# Reading a nanobody interface with a BamE domain protein

The target is an outer membrane protein assembly factor BamE domain-containing protein from Verrucomicrobiota, possibly just one domain of it.

Target sequence: MMKAGRLQCVWLALGALLFSCTGERLTPANVDQVTEGMSKKQVESILGPPTSVETKDFMLLKRTTYVYRQSNGTVTVLFKDDKVAAKSSTLPPK

Starting nanobody sequence: QVKLEESGGGLVQAGGSLRLSCAASGSTSRLFEVGWFRQAPGKEREFVADIVIGNGKTYYADSVKGRFTIYRDNYKNTVYLQMNSLKPEDTAVYYCNARLTGTPRDYWGQGTQVTVSS

Structure prediction before any mutation:
């Protein structure tokens, strides 16, 4: 029998999958998966929606900042021209 | 909060060099990215170069690649812009910009004038 241990808040036949695990995706392991060149959509698929977003269009640079805030730390992801350029995390290690 | 103080601007002939400095004080342990922007008379402020503090990665506008180099010293609170092969079109007020972790806010210096005579 195939065990659905990944009833991890996505879909599973149990029907409870969509009730959200948004905050649970902000883990040190998931932050490590975010790499330079990723799109905003890829980052949101890994980390979930950010706590705040700001986009600024300068001449010669479009810059977007995602901030993820939790009680135990923050994660900041910087995008240049809509691609990940840097990240920073104060989340405690596991 | 961080305060930024630029220095090193001045008048130079075309083909010359200048080094700009941006000294940061305040919440400097949170520095995430430091960079330079410039604004010529009658134009919008434009990106020149920046450096990510954690990994040292640098980014440049196409018009300055190969001529300008951004780097930080042993104390991560000061960032330099070495400007070589200067051209009259590089004439502008140069502003230091800093970003801190955990906020999308920009911090700006007062600017330093660079004038390149032909």
């Amino acid at each position: 029998m195939m065990k659905a241990g990944r009833l991890q808040c996505v879909w599973l036949a149990l029907g409870a999958l969509l009730f959200s695990c948004t905050g649970e995706r902000l883990t040190p392991a998931n932050v490590d998966q975010v790499t330079e060149g990723m799109s905003k959509k890829q980052v949101e698929s890994i980390l979930g929606p950010p706590t705040s977003v700001e986009t600024k269009d300068f001449m010669l640079l479009k810059r977007t900042t995602y901030v993820y805030r939790q009680s135990n730390g923050t994660v900041t992801v910087l995008f240049k021209d809509d691609k990940v350029a840097a990240k920073s995390s104060t989340l405690p290690p596991k | 909060q961080v305060k930024l103080e630029e220095s090193g601007g001045g008048l130079v002939q075309a083909g010359g060099s200048l080094r700009l400095s941006c000294a940061a004080s305040g919440s400097t342990s949170r520095l995430f990215e430091v960079g330079w922007f410039r604004q010529a008379p009658g134009k919008e402020r434009e990106f020149v170069a920046d450096i990510v503090i954690g990994n040292g990665k640098t980014y440049y506008a196409d018009s300055v690649k190969g001529r300008f180099t951004i780097y930080r010293d042993n104390y991560k609170n000061t960032v330099y812009l070495q400007m070589n092969s200067l051209k009259p079109e590089d004439t502008a007020v140069y502003y230091c910009n800093a970003r801190l972790t955990g906020t999308p806010r920009d911090y700006w210096g007062q600017g330093t004038q660079v004038t390149v005579s032909s």

The site lies mostly on the target's β-strands. It includes the basic Lys56, Arg63, Arg69 and Lys80, the nonpolar Leu78 and Ala86, and an exposed stretch from Phe58 to Leu61. The nanobody meets it with all three binding loops (CDRs) and part of its framework. Numbering runs sequentially along each chain and follows no antibody scheme.

The structures and binding effects here may be plausible, but all are computed and none is measured. Each design makes substitutions in the incumbent, the best nanobody so far, and is compared with it.

## 1. V52I/N55T/T101E/T103S

What comes of V52I/N55T/T101E/T103S, spread over CDR2 and CDR3?

Result: The set is predicted to strengthen binding and becomes the incumbent. Binder Ile52 rests on target Ala86 as valine did, and Glu101 on target Ser88 as threonine did. Thr55 has no lasting contact, and Ser103 only grazes the target. Such similar contacts do not explain the gain.

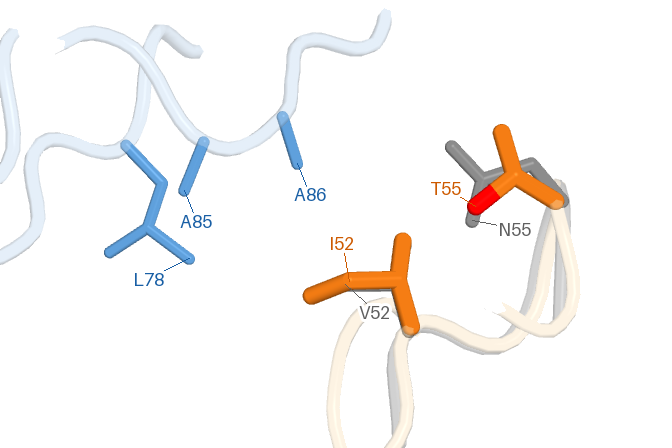
V52I/N55T near target Leu78, Ala85 and Ala86, with old side chains gray, new ones orange and target residues blue. Throughout, dashed lines are the polar contacts of just the one model drawn; a bond that most other predictions lack is treated as absent in the text.

## 2. E33S

What if E33S trades a CDR1 acid for a small hydroxyl?

Result: Predicted binding weakens sharply. Binder Glu33 forms a salt bridge with target Lys80, whereas the variant cannot be placed with confidence. Serine, both small and neutral, may offer too little in exchange.

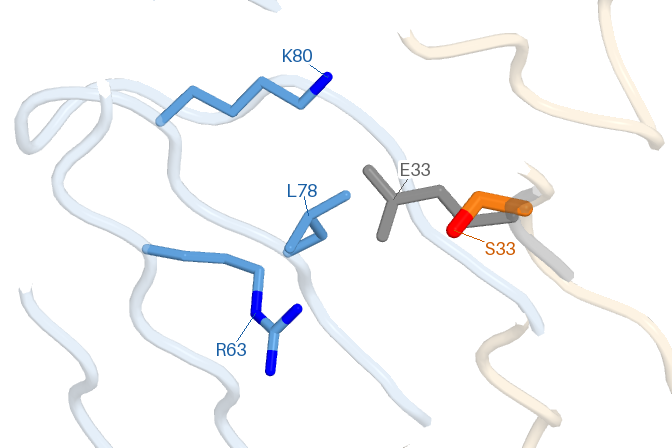
E33S overlaid on the earlier pose, with target Arg63, Leu78 and Lys80.

## 3. F32Y/G102S

How does F32Y/G102S fare, adding hydroxyls to CDR1 and CDR3?

Result: The pair is predicted to weaken binding greatly, and no reliable pose emerges. In the incumbent, Phe32 covers target Thr76, Leu78 and Ala86 through Ser88, while the Gly102 backbone hydrogen-bonds to target Arg69 and Thr76. Either fit could be upset.

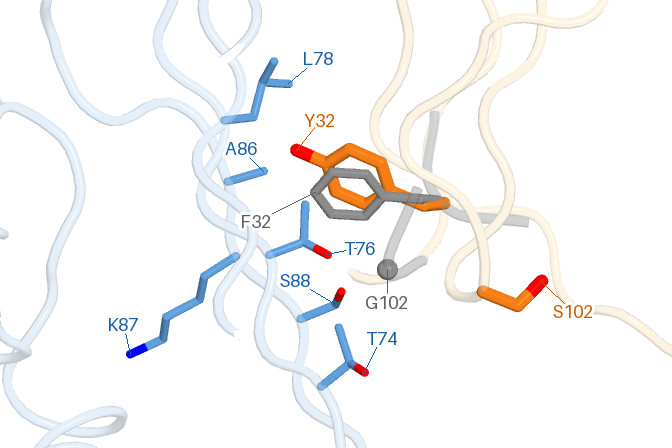
F32Y/G102S overlaid on the earlier pose, with target Thr76, Leu78 and Ser88.

## 4. E33W/R99I

What happens when E33W/R99I makes two charged loop residues hydrophobic?

Result: Binding is predicted to strengthen, so both substitutions carry forward. Binder Trp33 gives up the bridge to target Lys80 but lies against Leu61, Arg63 and Leu78. Arg99 held a positive charge near target Arg63 and hydrogen-bonded to Thr65; Ile99 packs against both. Relieved repulsion and added packing are plausible causes, but their shares cannot be separated.

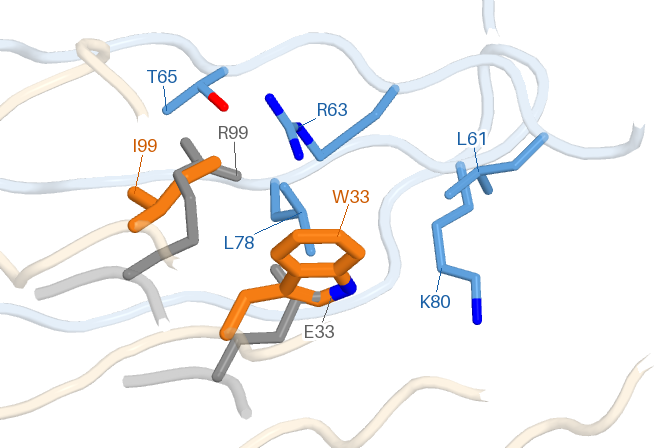
E33W/R99I with target Leu61, Arg63, Thr65, Leu78 and Lys80.

## 5. D50W/E101L

And if D50W/E101L makes acids in CDR2 and CDR3 hydrophobic?

Result: This is predicted to weaken binding. Binder Trp50 touches target Leu78, Lys80 and Ala85 but lacks aspartate's salt bridge to Lys80. Leu101 meets target Thr76 and Ser88 without glutamate's hydrogen bond to Ser88. The packing apparently fails to repay the lost polar bonds.

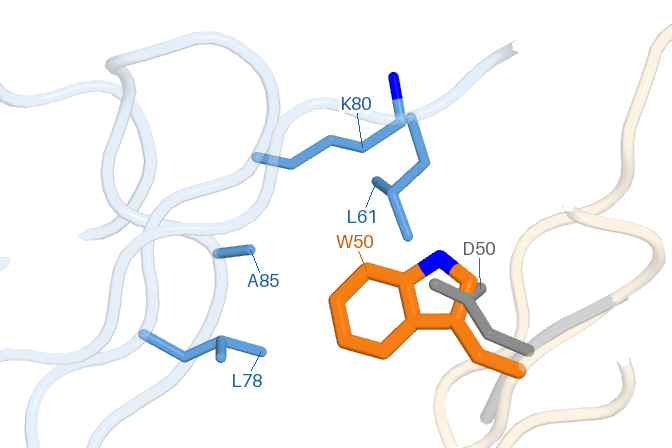
D50W with target Leu61, Leu78, Lys80 and Ala85.

## 6. I52R/K57R/S103L/P104D

What does I52R/K57R/S103L/P104D do, putting arginines in CDR2 and remodelling CDR3?

Result: Modelled binding is far weaker. The pose shifts, and binder Arg52 leaves target Ala86 to join residue 57 in pairing with target Glu36. Asp104 loses proline's packing on target Ser52, Glu54, Thr65 and Val67. Leu103 takes over much of the patch under binder Phe32, which loses target Thr76, Leu78 and Lys87, probably a poor exchange.

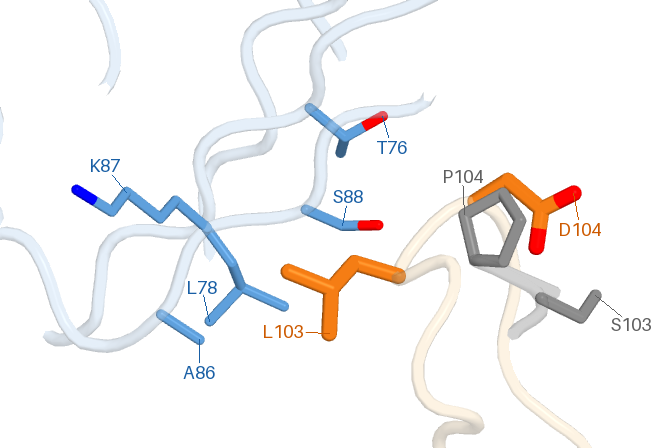
S103L/P104D with target Thr76, Leu78 and Ala86 through Ser88, the old binder overlaid on the new pose.

## 7. Y59I/P104L

How does Y59I/P104L do, replacing rings in CDR2 and CDR3 with branched chains?

Result: A large weakening of binding is predicted. Binder Ile59 packs against target Lys80, which tyrosine only brushed, but Leu104 keeps just target Val67 from proline's footprint. Proline's compact, rigid ring may help seat the loop, although neither substitution is isolated.

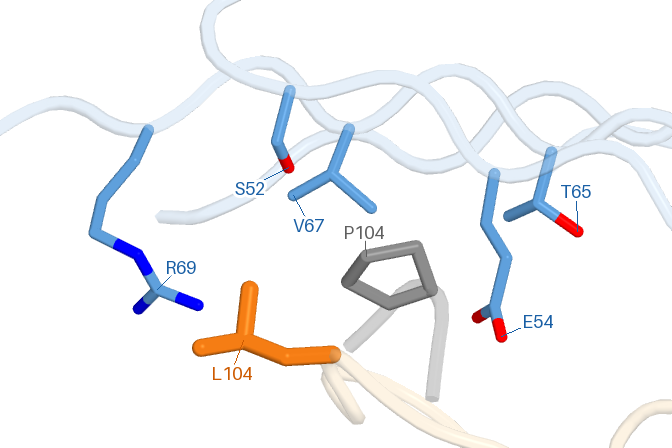
P104L with target Ser52, Glu54, Thr65, Val67 and Arg69.

## 8. D50S/I52S/G102N/S103R

What follows when D50S/I52S/G102N/S103R shrinks two CDR2 residues and enlarges two in CDR3?

Result: Expected binding weakens severely, and the pose is uncertain. The substitutions remove the groups that pair with target Lys80 and cover Ala86, and may crowd the loop near target Arg69. No single cause stands out.

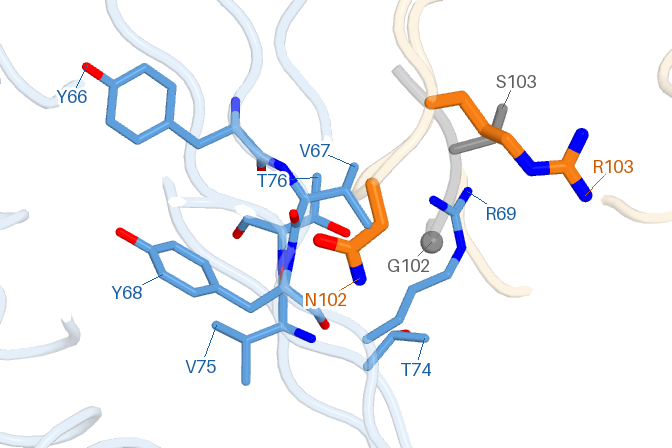
G102N/S103R overlaid on the earlier pose, with target Val67, Arg69, Thr74 and Thr76.

## 9. G102D

What does G102D, an acid in CDR3, do alone?

Result: It is predicted to weaken binding. Binder Asp102 loses glycine's backbone bonds to target Arg69 and Thr76 and only skims Thr90. Neighbouring Glu101 stops packing on target Ser88. The side chain may keep the loop from lying close.

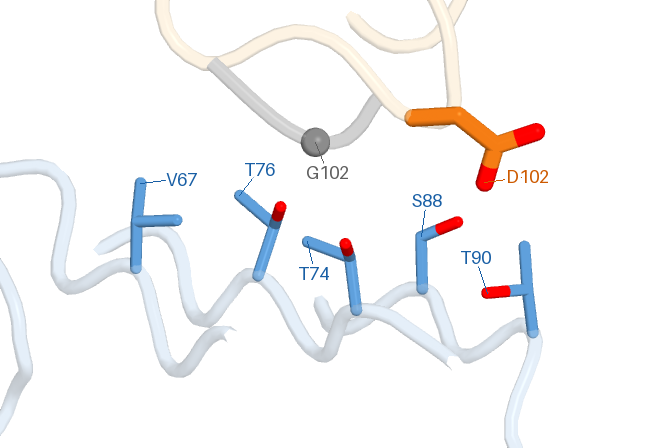
G102D with target Val67, Thr74, Thr76, Ser88 and Thr90.

## 10. W33D

What if W33D swaps CDR1's large aromatic for a short acid?

Result: The swap is predicted to strengthen binding and yields the new incumbent. Binder Asp33 gives up target Leu61, keeps Leu78, and forms a salt bridge with Arg63, which tryptophan merely lay against. Pairing that charge seems worth more than covering it. Binder Tyr59 also settles against target Lys80.

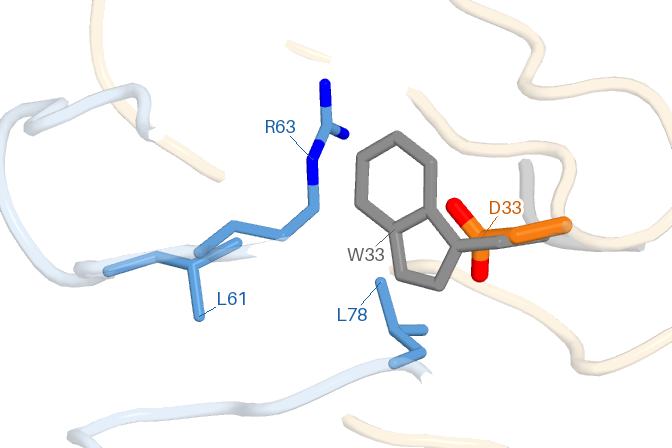
W33D with target Leu61, Arg63 and Leu78.

## 11. F32L/D106I

How does F32L/D106I fare, with aliphatic side chains in CDR1 and CDR3?

Result: Binding is predicted to weaken greatly. Binder Leu32 retains only target Thr76 and Ser88 from phenylalanine's patch. Ile106 touches target Lys56 but loses aspartate's bridges to Lys56 and Arg63. New bridges from binder Asp33 and Asp50 apparently cannot compensate.

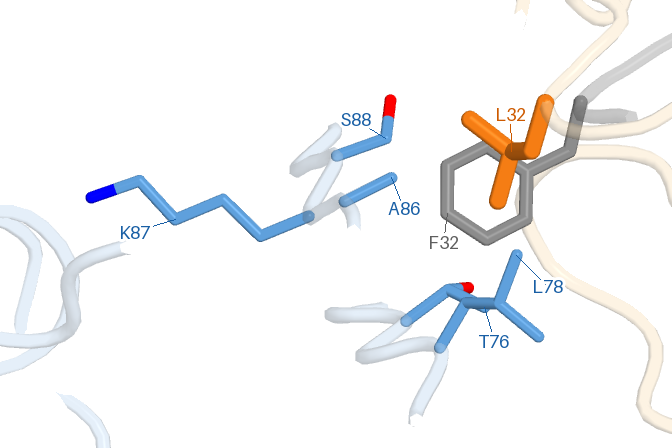
F32L with target Thr76, Leu78 and Ala86 through Ser88.

## 12. P104Y/D106Q

What about P104Y/D106Q, an aromatic and an amide in CDR3?

Result: The prediction is much weaker binding, without a trustworthy pose. Binder Pro104 had fitted against target Ser52 and Val67, where tyrosine may be too bulky. Neutral Gln106 cannot reproduce the salt bridges to target Lys56 and Arg63. Either could matter.

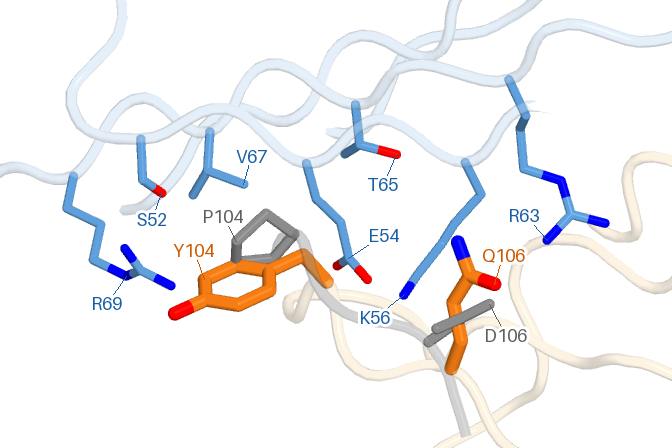
P104Y/D106Q with target Ser52, Lys56, Arg63 and Val67.

## 13. G102R

What does a long, basic side chain bring to CDR3 in G102R?

Result: Computed binding weakens steeply. Binder Arg102 reaches target Thr74 and Thr90, but the backbone bonds to Arg69 and Thr76 disappear, as does Glu101's hold on target Ser88. Since aspartate also loses ground here, bulk is a likelier cause than charge.

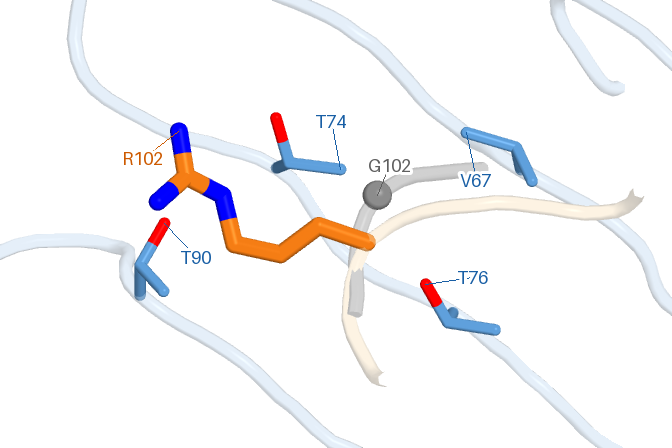
G102R with target Val67, Thr74, Thr76 and Thr90.

## 14. F32V/D50L/N97L/E101D

What happens when F32V/D50L/N97L/E101D alters all three loops?

Result: These substitutions are predicted to weaken binding drastically, leaving the placement unresolved. Valine is much smaller than binder Phe32, and the leucines cannot make Asp50's bridge to target Lys80 or Asn97's hydrogen bond to target Arg63. Asp101 may fall short of target Ser88. The blame cannot be divided.

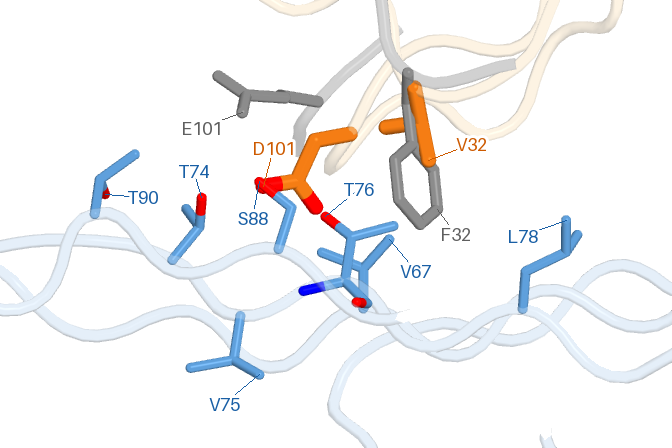
F32V/E101D overlaid on the earlier pose, with target Thr76, Leu78 and Ser88.

## 15. F32P/Y59G/S103K/P104S

How does F32P/Y59G/S103K/P104S do, removing both aromatics named and moving a proline from CDR3 to CDR1?

Result: Predicted binding is far weaker, and no dependable pose is found. The binder sheds Phe32's broad face, Pro104's ring, and Tyr59, which lay on target Lys80 and hydrogen-bonded to the Ala85 backbone. Together, these losses may leave too little to orient it.

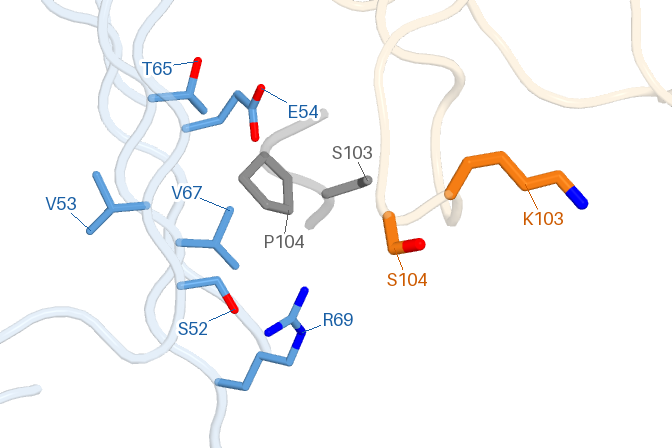
S103K/P104S overlaid on the earlier pose, with target Ser52, Glu54, Val67 and Arg69.

## 16. G102M

What does G102M do, with a flexible, uncharged side chain in CDR3?

Result: It is predicted to weaken binding substantially. Binder Met102 packs against target Thr74, Ser88 and Thr90 and keeps the backbone bond to Thr76, but loses the one to Arg69. Framework Glu44 and Glu46 also leave target Met59. Even a neutral side chain appears to unsettle the fit.

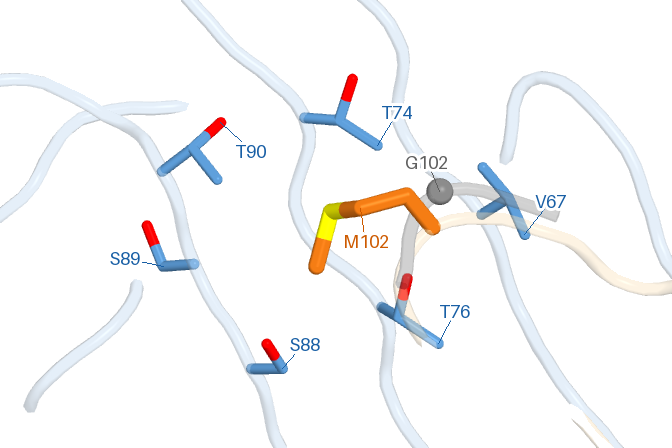
G102M with target Val67, Thr74, Thr76, Ser88 and Thr90.

## 17. Y59R/G102R

And Y59R/G102R, with an arginine each in CDR2 and CDR3?

Result: Modelled binding weakens greatly. Binder Arg59 replaces tyrosine's packing and hydrogen bond with a like charge near target Lys80. Arg102 loses glycine's backbone bonds, and framework Phe47 loses its own to target Met59. G102R alone already carries a large penalty, so the cost of Y59R is unclear.

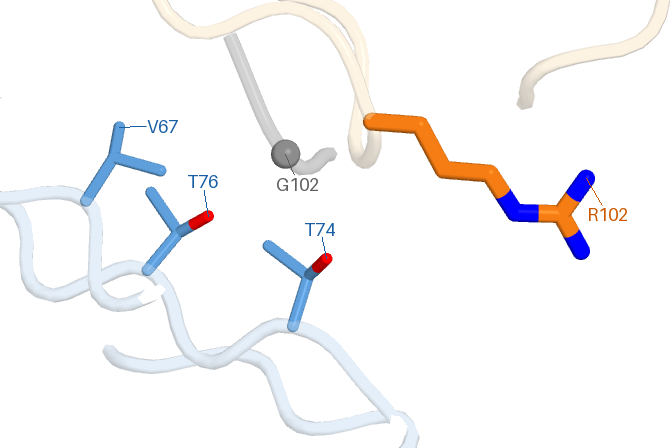
G102R with target Val67, Thr74 and Thr76.

## 18. F32V/D33N/I52L/Y59R

What comes of F32V/D33N/I52L/Y59R across CDR1 and CDR2?

Result: Much weaker binding is expected, and the complex cannot be modelled confidently. Binder Val32 offers less surface, Asn33 lacks the charge that paired with target Arg63, Leu52 changes the shape that met target Ala86, and Arg59 could repel target Lys80. Any of these may contribute.

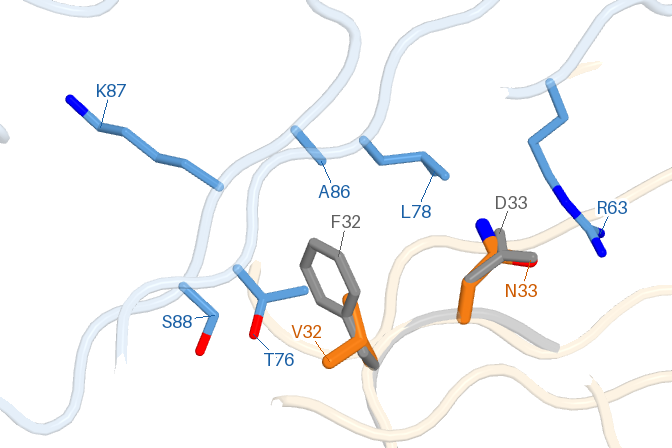
F32V/D33N overlaid on the earlier pose, with target Arg63, Thr76, Leu78 and Ala86.

## 19. F32Y/S103N

What does F32Y/S103N do, with modest polar changes in CDR1 and CDR3?

Result: The pair is predicted to weaken binding sharply. Binder Tyr32 keeps most of phenylalanine's patch and hydrogen-bonds to the target Lys87 backbone, but loses Thr76. Asn103 has no persistent contact, where serine had little. Framework contacts with target Met59 and Leu60 slip, yet the contacts hardly explain so large an effect.

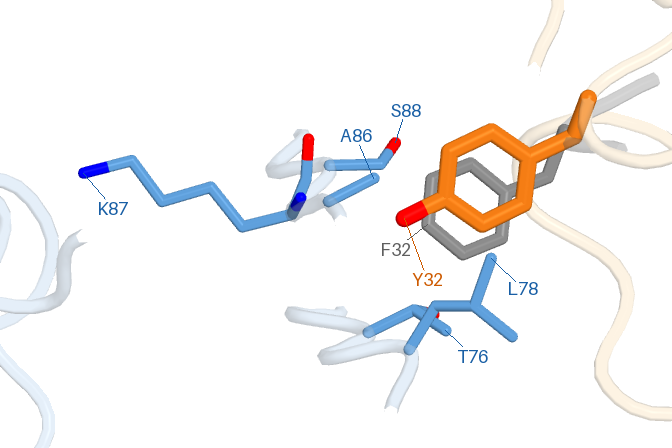
F32Y with target Thr76, Leu78 and Ala86 through Ser88.

## What this target wants

The overall best is design 10, carrying E33D/V52I/N55T/R99I/T101E/T103S relative to the start. It is predicted to bind far more strongly, with a confidently modelled interface.

Final sequence: QVKLEESGGGLVQAGGSLRLSCAASGSTSRLFDVGWFRQAPGKEREFVADIIIGTGKTYYADSVKGRFTIYRDNYKNTVYLQMNSLKPEDTAVYYCNAILEGSPRDYWGQGTQVTVSS

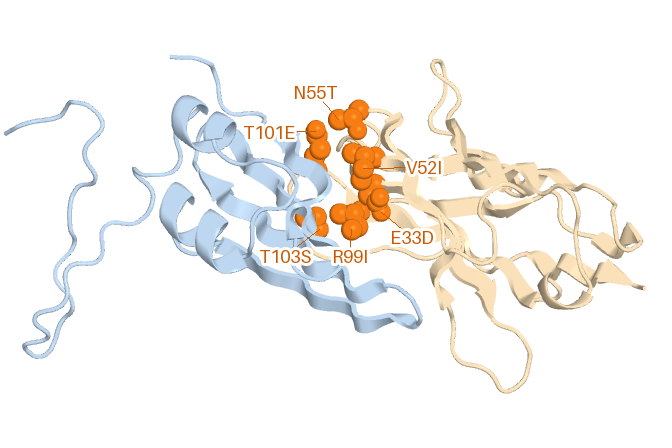
The final complex, with the target pale blue, the binder pale orange and side chains that differ from the start as orange spheres.

The predictions favor acids facing the target's basic residues: binder Asp33 at Arg63, Asp50 at Lys80, and Asp106 at Lys56 and Arg63. Of these, only position 33 is varied alone. Binder Lys57 pairs with target Glu36, while Asn97 and Glu101 hydrogen-bond to target Arg63 and Ser88.

They also favor Phe32 spanning the patch around target Leu78, Ile52 on target Ala86, Tyr59 and uncharged Ile99 against target Lys80 and Arg63 respectively, and compact Pro104 on target Val67, though these positions change only alongside others. Framework Phe37, Glu44, Glu46, Phe47 and Trp108, never varied, hold target Phe58 through Leu61.

The clearest preference is glycine at binder position 102, where acidic, basic and neutral replacements each weaken predicted binding. The predictions argue against a side chain there and against serine at 33. More tentatively, they disfavor smaller residues at 32, loss of the acids at 50 and 106, and added positive charge beside the target's own.